# Antibody Fv against a Megasphaera VRR-NUC domain protein

The starting design is an antibody Fv, with a heavy chain (HC) and a light chain (LC), set against the helices and strands of a VRR-NUC domain-containing protein from uncultured Megasphaera sp. Every structure and binding outcome described here is computed rather than measured.

Target: MESSIEKYFKAQCEKRGWLCLKIVSPSRRGVPDRLVIRSSARMAFVELKRPSGRLSGPQKAMIKRFKEFKVEVYVIWSKEEAHALIRRWEEEG

Starting design: VH: EVQLQQSGPGLVKPSQTLSLTCAISGDSISKGDQYWNWIRQSPSRGLEWLGRTLNINPPANDYAVSVKSRITINPDTSKNQFSLQLNSVTPEDTAVYYCARERLGWANSDLGRALDVWGQGTMVTVSS VL: QAVVTQPASVSGSPGQSITISCTGTSSDVEDDYSVSWYQQHPGKAPKLIIYEDDDRPSGISYRFSGSKSGNTASLTISGLQAEDEANYYCSSAGYGFSFGGGTKVTVL

The predicted pose of the binder on its target:
Amino acid sequence: MESSIEKYFKAQCEKRGWLCLKIVSPSRRGVPDRLVIRSSARMAFVELKRPSGRLSGPQKAMIKRFKEFKVEVYVIWSKEEAHALIRRWEEEG
Amino acid sequence: EVQLQQSGPGLVKPSQTLSLTCAISGDSISKGDQYWNWIRQSPSRGLEWLGRTLNINPPANDYAVSVKSRITINPDTSKNQFSLQLNSVTPEDTAVYYCARERLGWANSDLGRALDVWGQGTMVTVSS
Amino acid sequence: QAVVTQPASVSGSPGQSITISCTGTSSDVEDDYSVSWYQQHPGKAPKLIIYEDDDRPSGISYRFSGSKSGNTASLTISGLQAEDEANYYCSSAGYGFSFGGGTKVTVL
């Protein structure tokens, strides 16, 4: 079952023609839940947390690893933050 | 360069409302992609986060439990400002008040959940 | 919301390295909040010097470094200079911000 924030975020991406793919990585811990593809040059991983949620050690490690590769990762803690990210991406075109 | 300029009275009588304003230059509150925070500092309690606003429509506000019943933070898109109102003040509310910008807690692309730009501070004394 | 604890003071001589600890009092041993460090000179607003445990904002000297292990974050100031004399605050971010009590650094 998807959380309400995850359902909202997925719907907002799809409304804009963006792919919002669920990522399952059996061999690697801490990989973010979603990969959003807006175009060939605009892709980012997104981890969706409830407001009381925390990043685990494996998640923090993976995020830092992605930073080394210049791979964008976003952590979203509410529907409001999801909305703000969507707006930012719309303004980027 | 982003700068935060605070204004408001430095003396407030007990039971009245403390009101402060933080003007933003070099950035825009209308973007709705940052939290705008109020923090206060006193010798007895040190630094204390009070609350924040995210200017989406309608604004999303978070308040510290200790002040939640008395606090209001409002964005003002037309003036590129945000305000603090703290009702029913007592001498315990005497402090230096700061506004500060929080980039959204997006990993690896921005400053995370940190207060990267601060206003100059406003000393507010609550006294008869 | 996590509570963080710092020593009240730390001192060092010019050129030395000092370390300030910031320990969470949360019972959660493997989950923690991101830690930031702020420098505050007397009469001035705090200034962000470390975020996300160990990253420096643009313009912050490499003499400032952060680290975290378990429930303890550390700020290290190497090559201590007179201008480093200030109060240093750690903070943990969660629903909002929780600040440590601050550490006064004295340069001898």

Numbering runs sequentially along each chain, and residues without HC or LC belong to the target. HC Y35, HC L54 and HC I56 sit against the helix bearing E80, E81 and A84. In CDR-H3, HC W106 rests on Y74 and L85, while HC R113 lies against W77 and pairs with E81. LC D54 and LC D55 form salt bridges with K64 and K67 on another helix.

## HC S30W and LC S26T

With HC S30W and LC S26T, predicted affinity is about unchanged. The CDR-H1 serine's backbone hydrogen bond to R87 gives way to a tryptophan that only grazes R87 and E91. LC 26 stays clear of the target with either side chain.

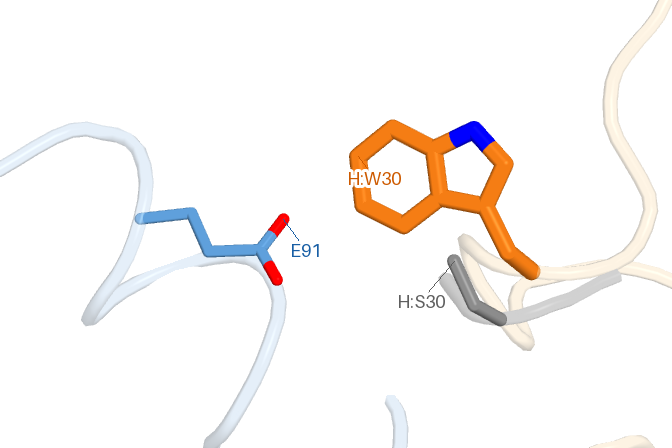
HC S30W beside target E91, with the old side chain gray, the new one orange and target residues blue. The close-ups each come from a single predicted structure, whose polar contacts are dashed; the discussion ignores those that don't recur across predictions.

## HC N57P and LC Y95P

The mutant carrying HC N57P and LC Y95P is expected to be a stronger binder and becomes the running best. In CDR-H2, proline lies against R87, where asparagine had no lasting contact. LC 95, in CDR-L3, engages the target neither before nor after. HC D33 gains a salt bridge to R88, while LC D55 loses its own to K67. The prolines may help by stiffening their loops.

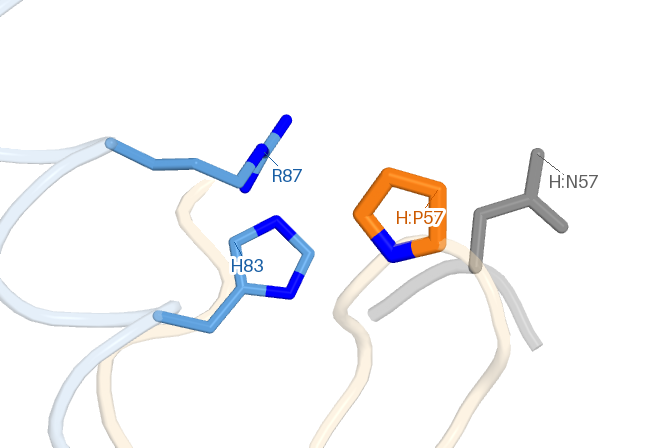
HC N57P with target H83 and R87.

## HC A107G and HC N108L

Predicted affinity rises with HC A107G and HC N108L, and both are carried forward. Alanine leaned on Y74, whereas glycine forms a backbone-to-backbone hydrogen bond with V73. Leucine trades asparagine's contact with K67 for K70, V71 and E72. The backbone of V75 also gains a hydrogen bond from HC W106, suggesting that CDR-H3 settles more closely along the target strand.

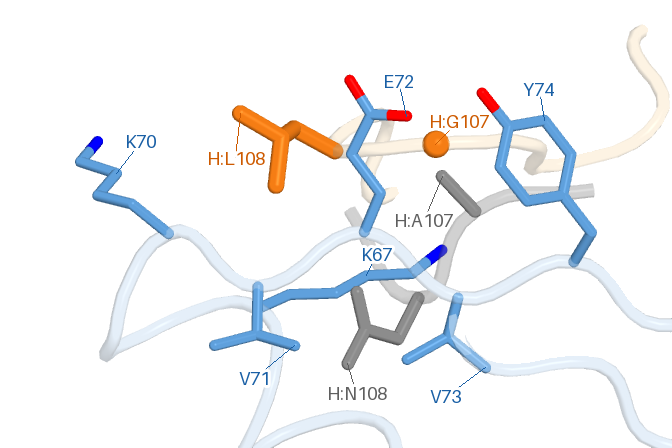
HC A107G and HC N108L with target K67 and K70 to Y74, the old binder overlaid on the new pose.

## HC L54K and HC G107Y

The calculation strongly disfavors HC L54K with HC G107Y. It cannot place this mutant reliably, so the new contacts are unknown. In the running best, the CDR-H2 leucine rests on E81 and the glycine bonds to V73. One replacement adds charge and the other bulk, and their effects cannot be separated here.

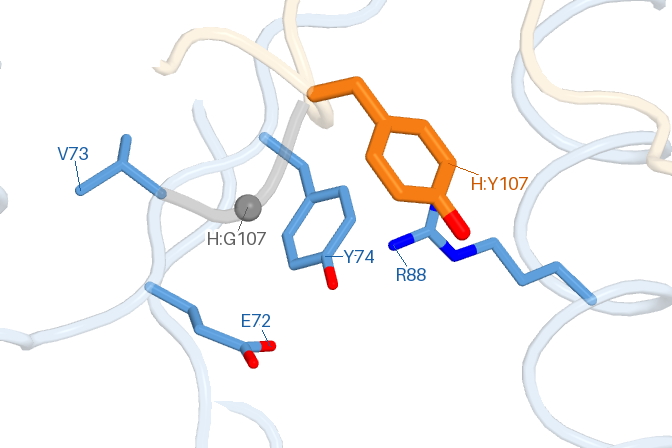
HC G107Y with target E72, V73, Y74 and R88, the mutant overlaid on the earlier pose.

## HC G107R and LC D54Y

Predicted binding is much weaker with HC G107R and LC D54Y. Arginine loses glycine's bond to V73 and brings positive charge close to R88, while neighboring hydrogen bonds to K67 and V75 disappear. In CDR-L2, tyrosine touches K64 but cannot reproduce aspartate's salt bridge. Both replacements plausibly worsen the charge match.

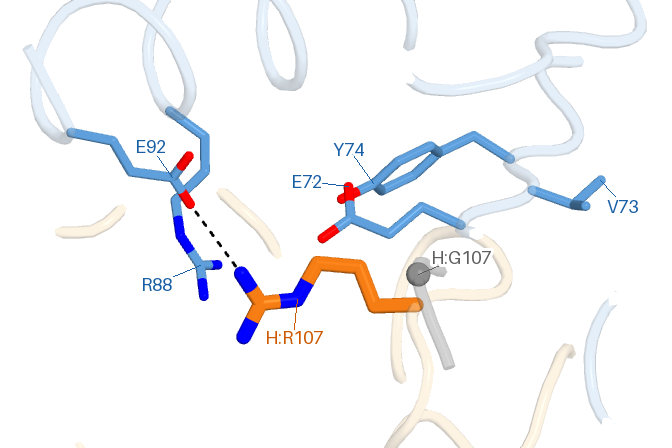
HC G107R with target E72, V73, Y74, R88 and E92.

## HC R113S and LC D53P

Together, HC R113S and LC D53P are predicted to be damaging. Arginine reached the V75 backbone, W77 and E81, and the short serine holds none of them. Proline likewise gives up the CDR-L2 aspartate's salt bridge to K60. New contacts elsewhere, including HC L111 against I63, apparently fail to compensate.

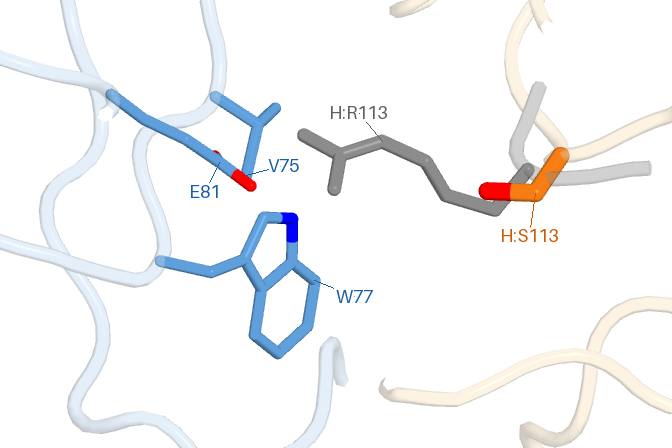
HC R113S with target V75, W77 and E81.

## HC W106F and HC G112Y

The pair HC W106F and HC G112Y is predicted to be advantageous, giving a new running best. Phenylalanine keeps tryptophan's contacts with Y74, I76, A84 and L85, but drops E81 and the hydrogen bond to V75. The pose shifts, and the backbone of HC G105 now bonds to V75. Tyrosine covers L55 and W77, which glycine left untouched, so the gain may come from burying more hydrophobic surface.

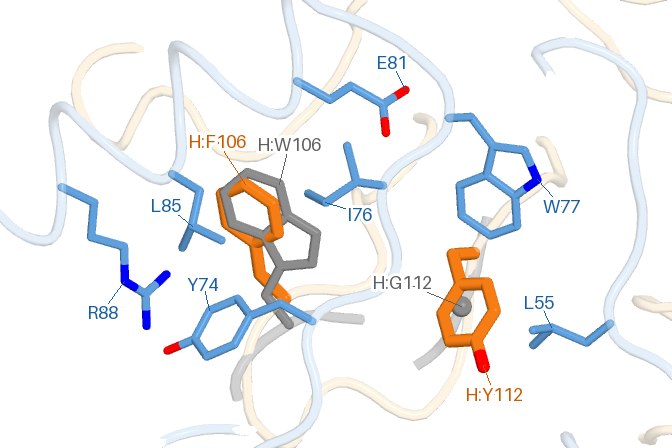
HC W106F and HC G112Y with target L55, Y74, I76, W77, E81, L85 and R88.

## HC R113N and LC S34N

Predicted affinity falls with HC R113N and LC S34N. In the shifted pose, arginine lies on W77 and hydrogen-bonds to the backbone of P51 and G53. Asparagine only brushes W77, probably lacking the reach for that loop. LC 34 stays in marginal contact with R54, which makes the HC replacement the likelier cause.

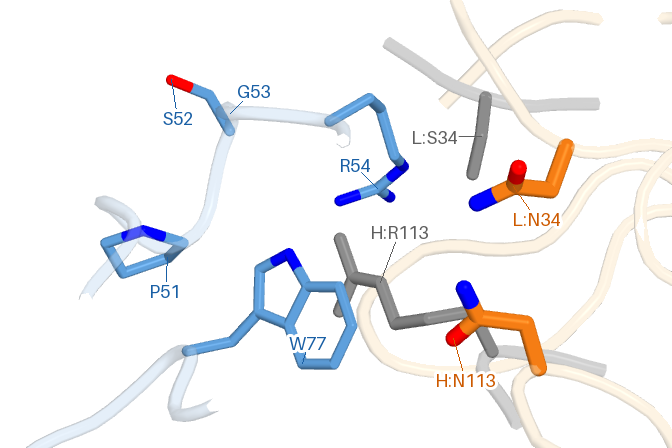
HC R113N and LC S34N with target P51 to R54 and W77.

## HC L108E and LC Y33F

The replacements HC L108E and LC Y33F are predicted to be tolerated, leaving the running best in place. Glutamate exchanges leucine's contacts with K67, K70 and E72 for a salt bridge to R88. That may offset the hydrogen bonds lost from HC G107 to V73 and from HC R113 to G53. Either ring at LC 33 merely skims S52 and R54.

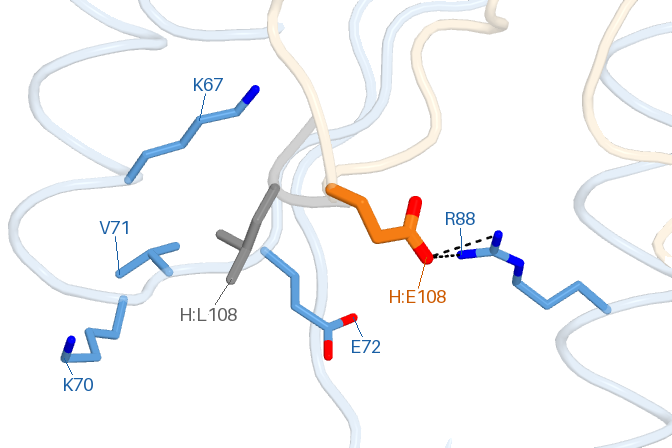
HC L108E with target K67, K70, V71, E72 and R88.

## HC S109N and LC P95A

Little changes in predicted binding with HC S109N and LC P95A, and neither is kept. HC 109 bonds to K67 through its backbone, which asparagine does as serine did. The LC proline, by now resting on P51, becomes an alanine with only slight contact there.

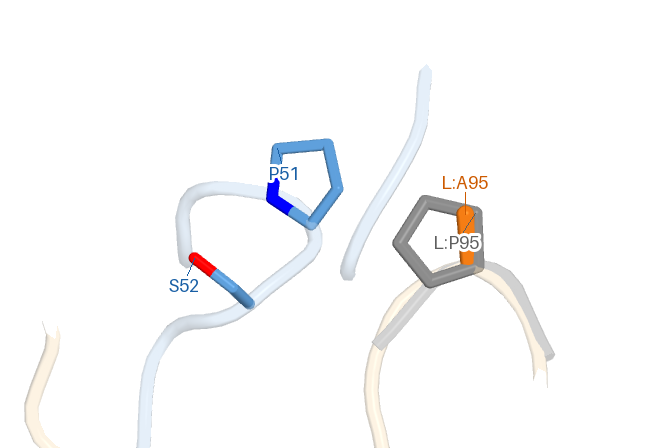
LC P95A with target P51 and S52.

## HC S109G and HC R113L

Combining HC S109G with HC R113L is expected to give a far weaker binder. Glycine loses the bond to K67 and only grazes I63 and V73. Leucine cannot supply arginine's side-chain hydrogen bonds to P51 and G53, and it also leaves W77. The pose moves, HC Y112 comes off L55, and LC E52 and LC D54 release K60, suggesting that these CDR-H3 positions help seat both chains.

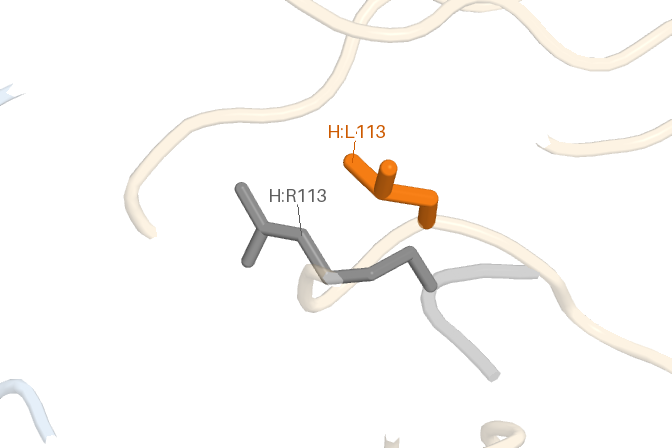
HC R113L, the old binder overlaid on the new pose, with no target residue near enough to draw.

## HC L104K and HC S109T

With HC L104K and HC S109T, predicted affinity falls sharply. Lysine lies against E81 as leucine did, without forming a salt bridge. Threonine, branched next to the backbone, keeps only a faint contact with K67 in place of the hydrogen bond. The backbone bonds to V73 and V75 are both lost, so either replacement may be distorting the loop.

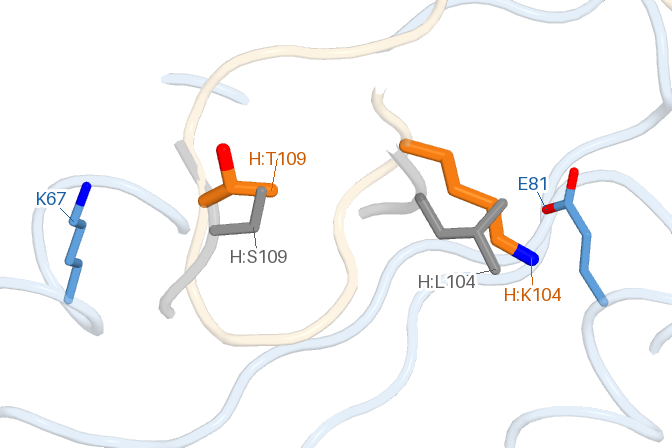
HC L104K and HC S109T with target K67 and E81.

## HC R113T and LC Y33R

The mutant with HC R113T and LC Y33R is heavily disfavored by the calculation. Threonine retains none of arginine's contacts with P51, G53 and W77. In CDR-L1, a tyrosine that hardly met the target becomes an arginine pressed against R54, where repulsion is likely. The Fv shifts, losing the HC G105 bond to V75 and the HC Y112 contact with L55.

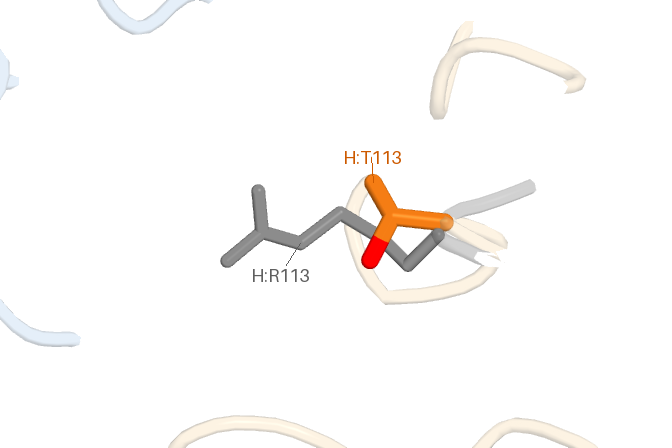
HC R113T, the old binder overlaid on the new pose, with no target residue within drawing range.

## HC F106E and HC D110Y

Much weaker binding is predicted for HC F106E with HC D110Y. Phenylalanine sat among Y74, I76, A84 and L85, whereas glutamate just brushes Y74, as might be expected of a charge at a hydrophobic patch. Tyrosine rests on K67 and V75, where aspartate only skimmed K67, but the pose shifts and the backbone pairing with V73 and V75 breaks.

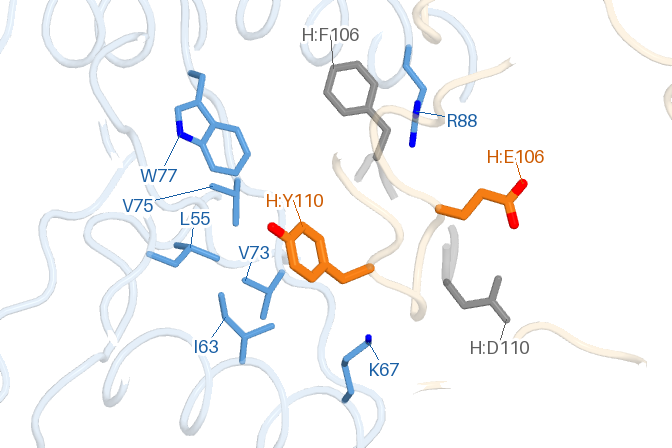
HC F106E and HC D110Y with target L55, I63, K67, V73, V75, W77 and R88, the old binder overlaid on the new pose.

## HC Y35E and LC D32Q

The replacements HC Y35E and LC D32Q are predicted to be very damaging, and no dependable pose emerges. The CDR-H1 tyrosine lay against E81 and hydrogen-bonded to it, so glutamate there would probably be repelled. The CDR-L1 aspartate bonded to the R54 backbone and formed a salt bridge with R50, a pairing that neutral glutamine cannot make.

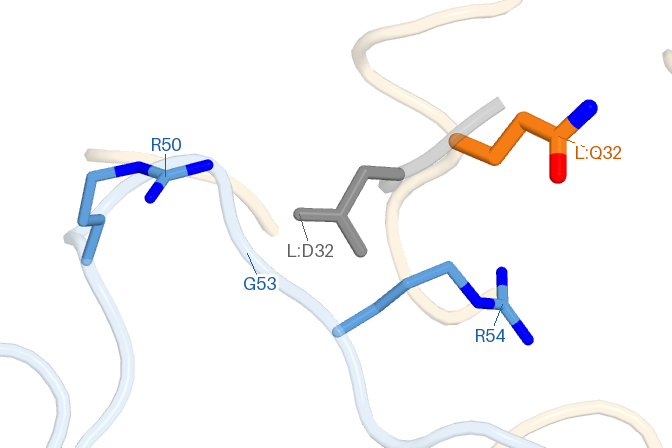
LC D32Q with target R50, G53 and R54.

## HC L54R and LC D55E

Predicted affinity drops steeply with HC L54R and LC D55E, and the mutant's placement is uncertain. Leucine was only lightly touching E80 and A84, while aspartate formed salt bridges with K60 and K64. Those contacts do not explain the result, since glutamate keeps the charge. As with HC L54K, a long basic side chain may fit poorly despite the acidic neighbors, though neither was tested alone.

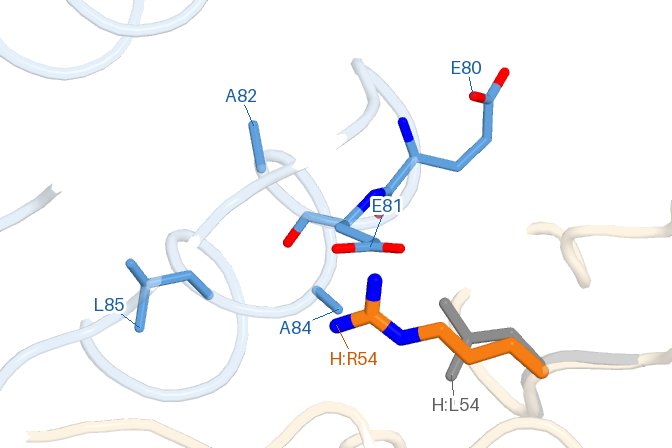
HC L54R with target E80, E81, A82, A84 and L85, the mutant overlaid on the earlier pose.

## HC Q34S and HC G107Y

Predicted binding is stronger with HC Q34S and HC G107Y, and both are kept. HC 34, in CDR-H1, has no lasting target contact in either form. Tyrosine preserves glycine's backbone bond to V73, adds a hydrogen bond to the K70 backbone, and lies along K70, V71, E72 and Y74. This seems to outweigh HC L108 leaving K67 and K70, and HC F106 leaving I76. The earlier setback with HC G107Y may therefore reflect its partner, HC L54K, or the different CDR-H3 around it.

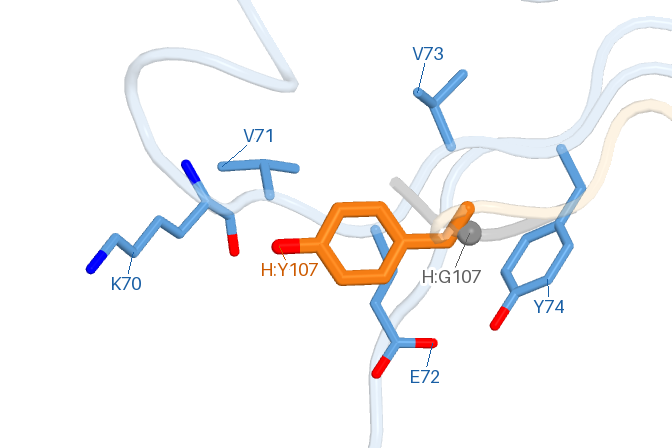
HC G107Y with target K70 to Y74.

## What the target wants from a binder

That last mutant is the best design overall and is expected to be a much stronger binder than the start, with a confidently modelled interface. It carries HC Q34S, HC N57P, HC W106F, HC G107Y, HC N108L, HC G112Y and LC Y95P.

Final design: VH: EVQLQQSGPGLVKPSQTLSLTCAISGDSISKGDSYWNWIRQSPSRGLEWLGRTLNIPPPANDYAVSVKSRITINPDTSKNQFSLQLNSVTPEDTAVYYCARERLGFYLSDLYRALDVWGQGTMVTVSS VL: QAVVTQPASVSGSPGQSITISCTGTSSDVEDDYSVSWYQQHPGKAPKLIIYEDDDRPSGISYRFSGSKSGNTASLTISGLQAEDEANYYCSSAGPGFSFGGGTKVTVL

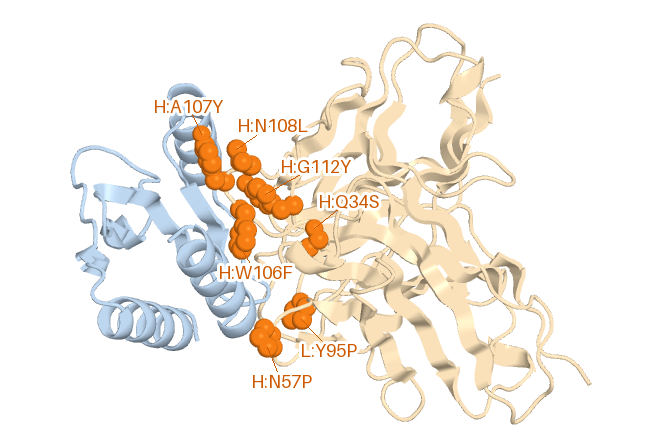
The final complex, with the target pale blue, the binder pale orange and side chains that differ from the start as orange spheres.

The predictions favor a CDR-H3 that pairs its backbone with the target strand, HC 105 with V75 and HC 107 with V73, and covers the nearby surface with aromatic rings. These are phenylalanine at HC 106 against Y74, A84 and L85, tyrosine at HC 107 along K70 to Y74, and tyrosine at HC 112 over L55 and W77. Arginine at HC 113 reaches W77 and the P51 to G53 backbone, and every mutant replacing it has weaker predicted binding.

Around this core, the predictions favor HC Y35 and HC L104 against E81, HC I56 and HC P57 against that same helix, and acidic side chains facing basic ones: HC D33 at R88, LC D32 at R54, and LC D54 and LC D55 at the helix bearing K60 and K64. HC 30, HC 108 and LC 95 appear more permissive.

Because replacements came in pairs, individual blame remains an inference. The calculation argues against positive charge at HC 54, HC 104, HC 107 or LC 33, glutamate at HC 35 or HC 106, and glycine or threonine at HC 109.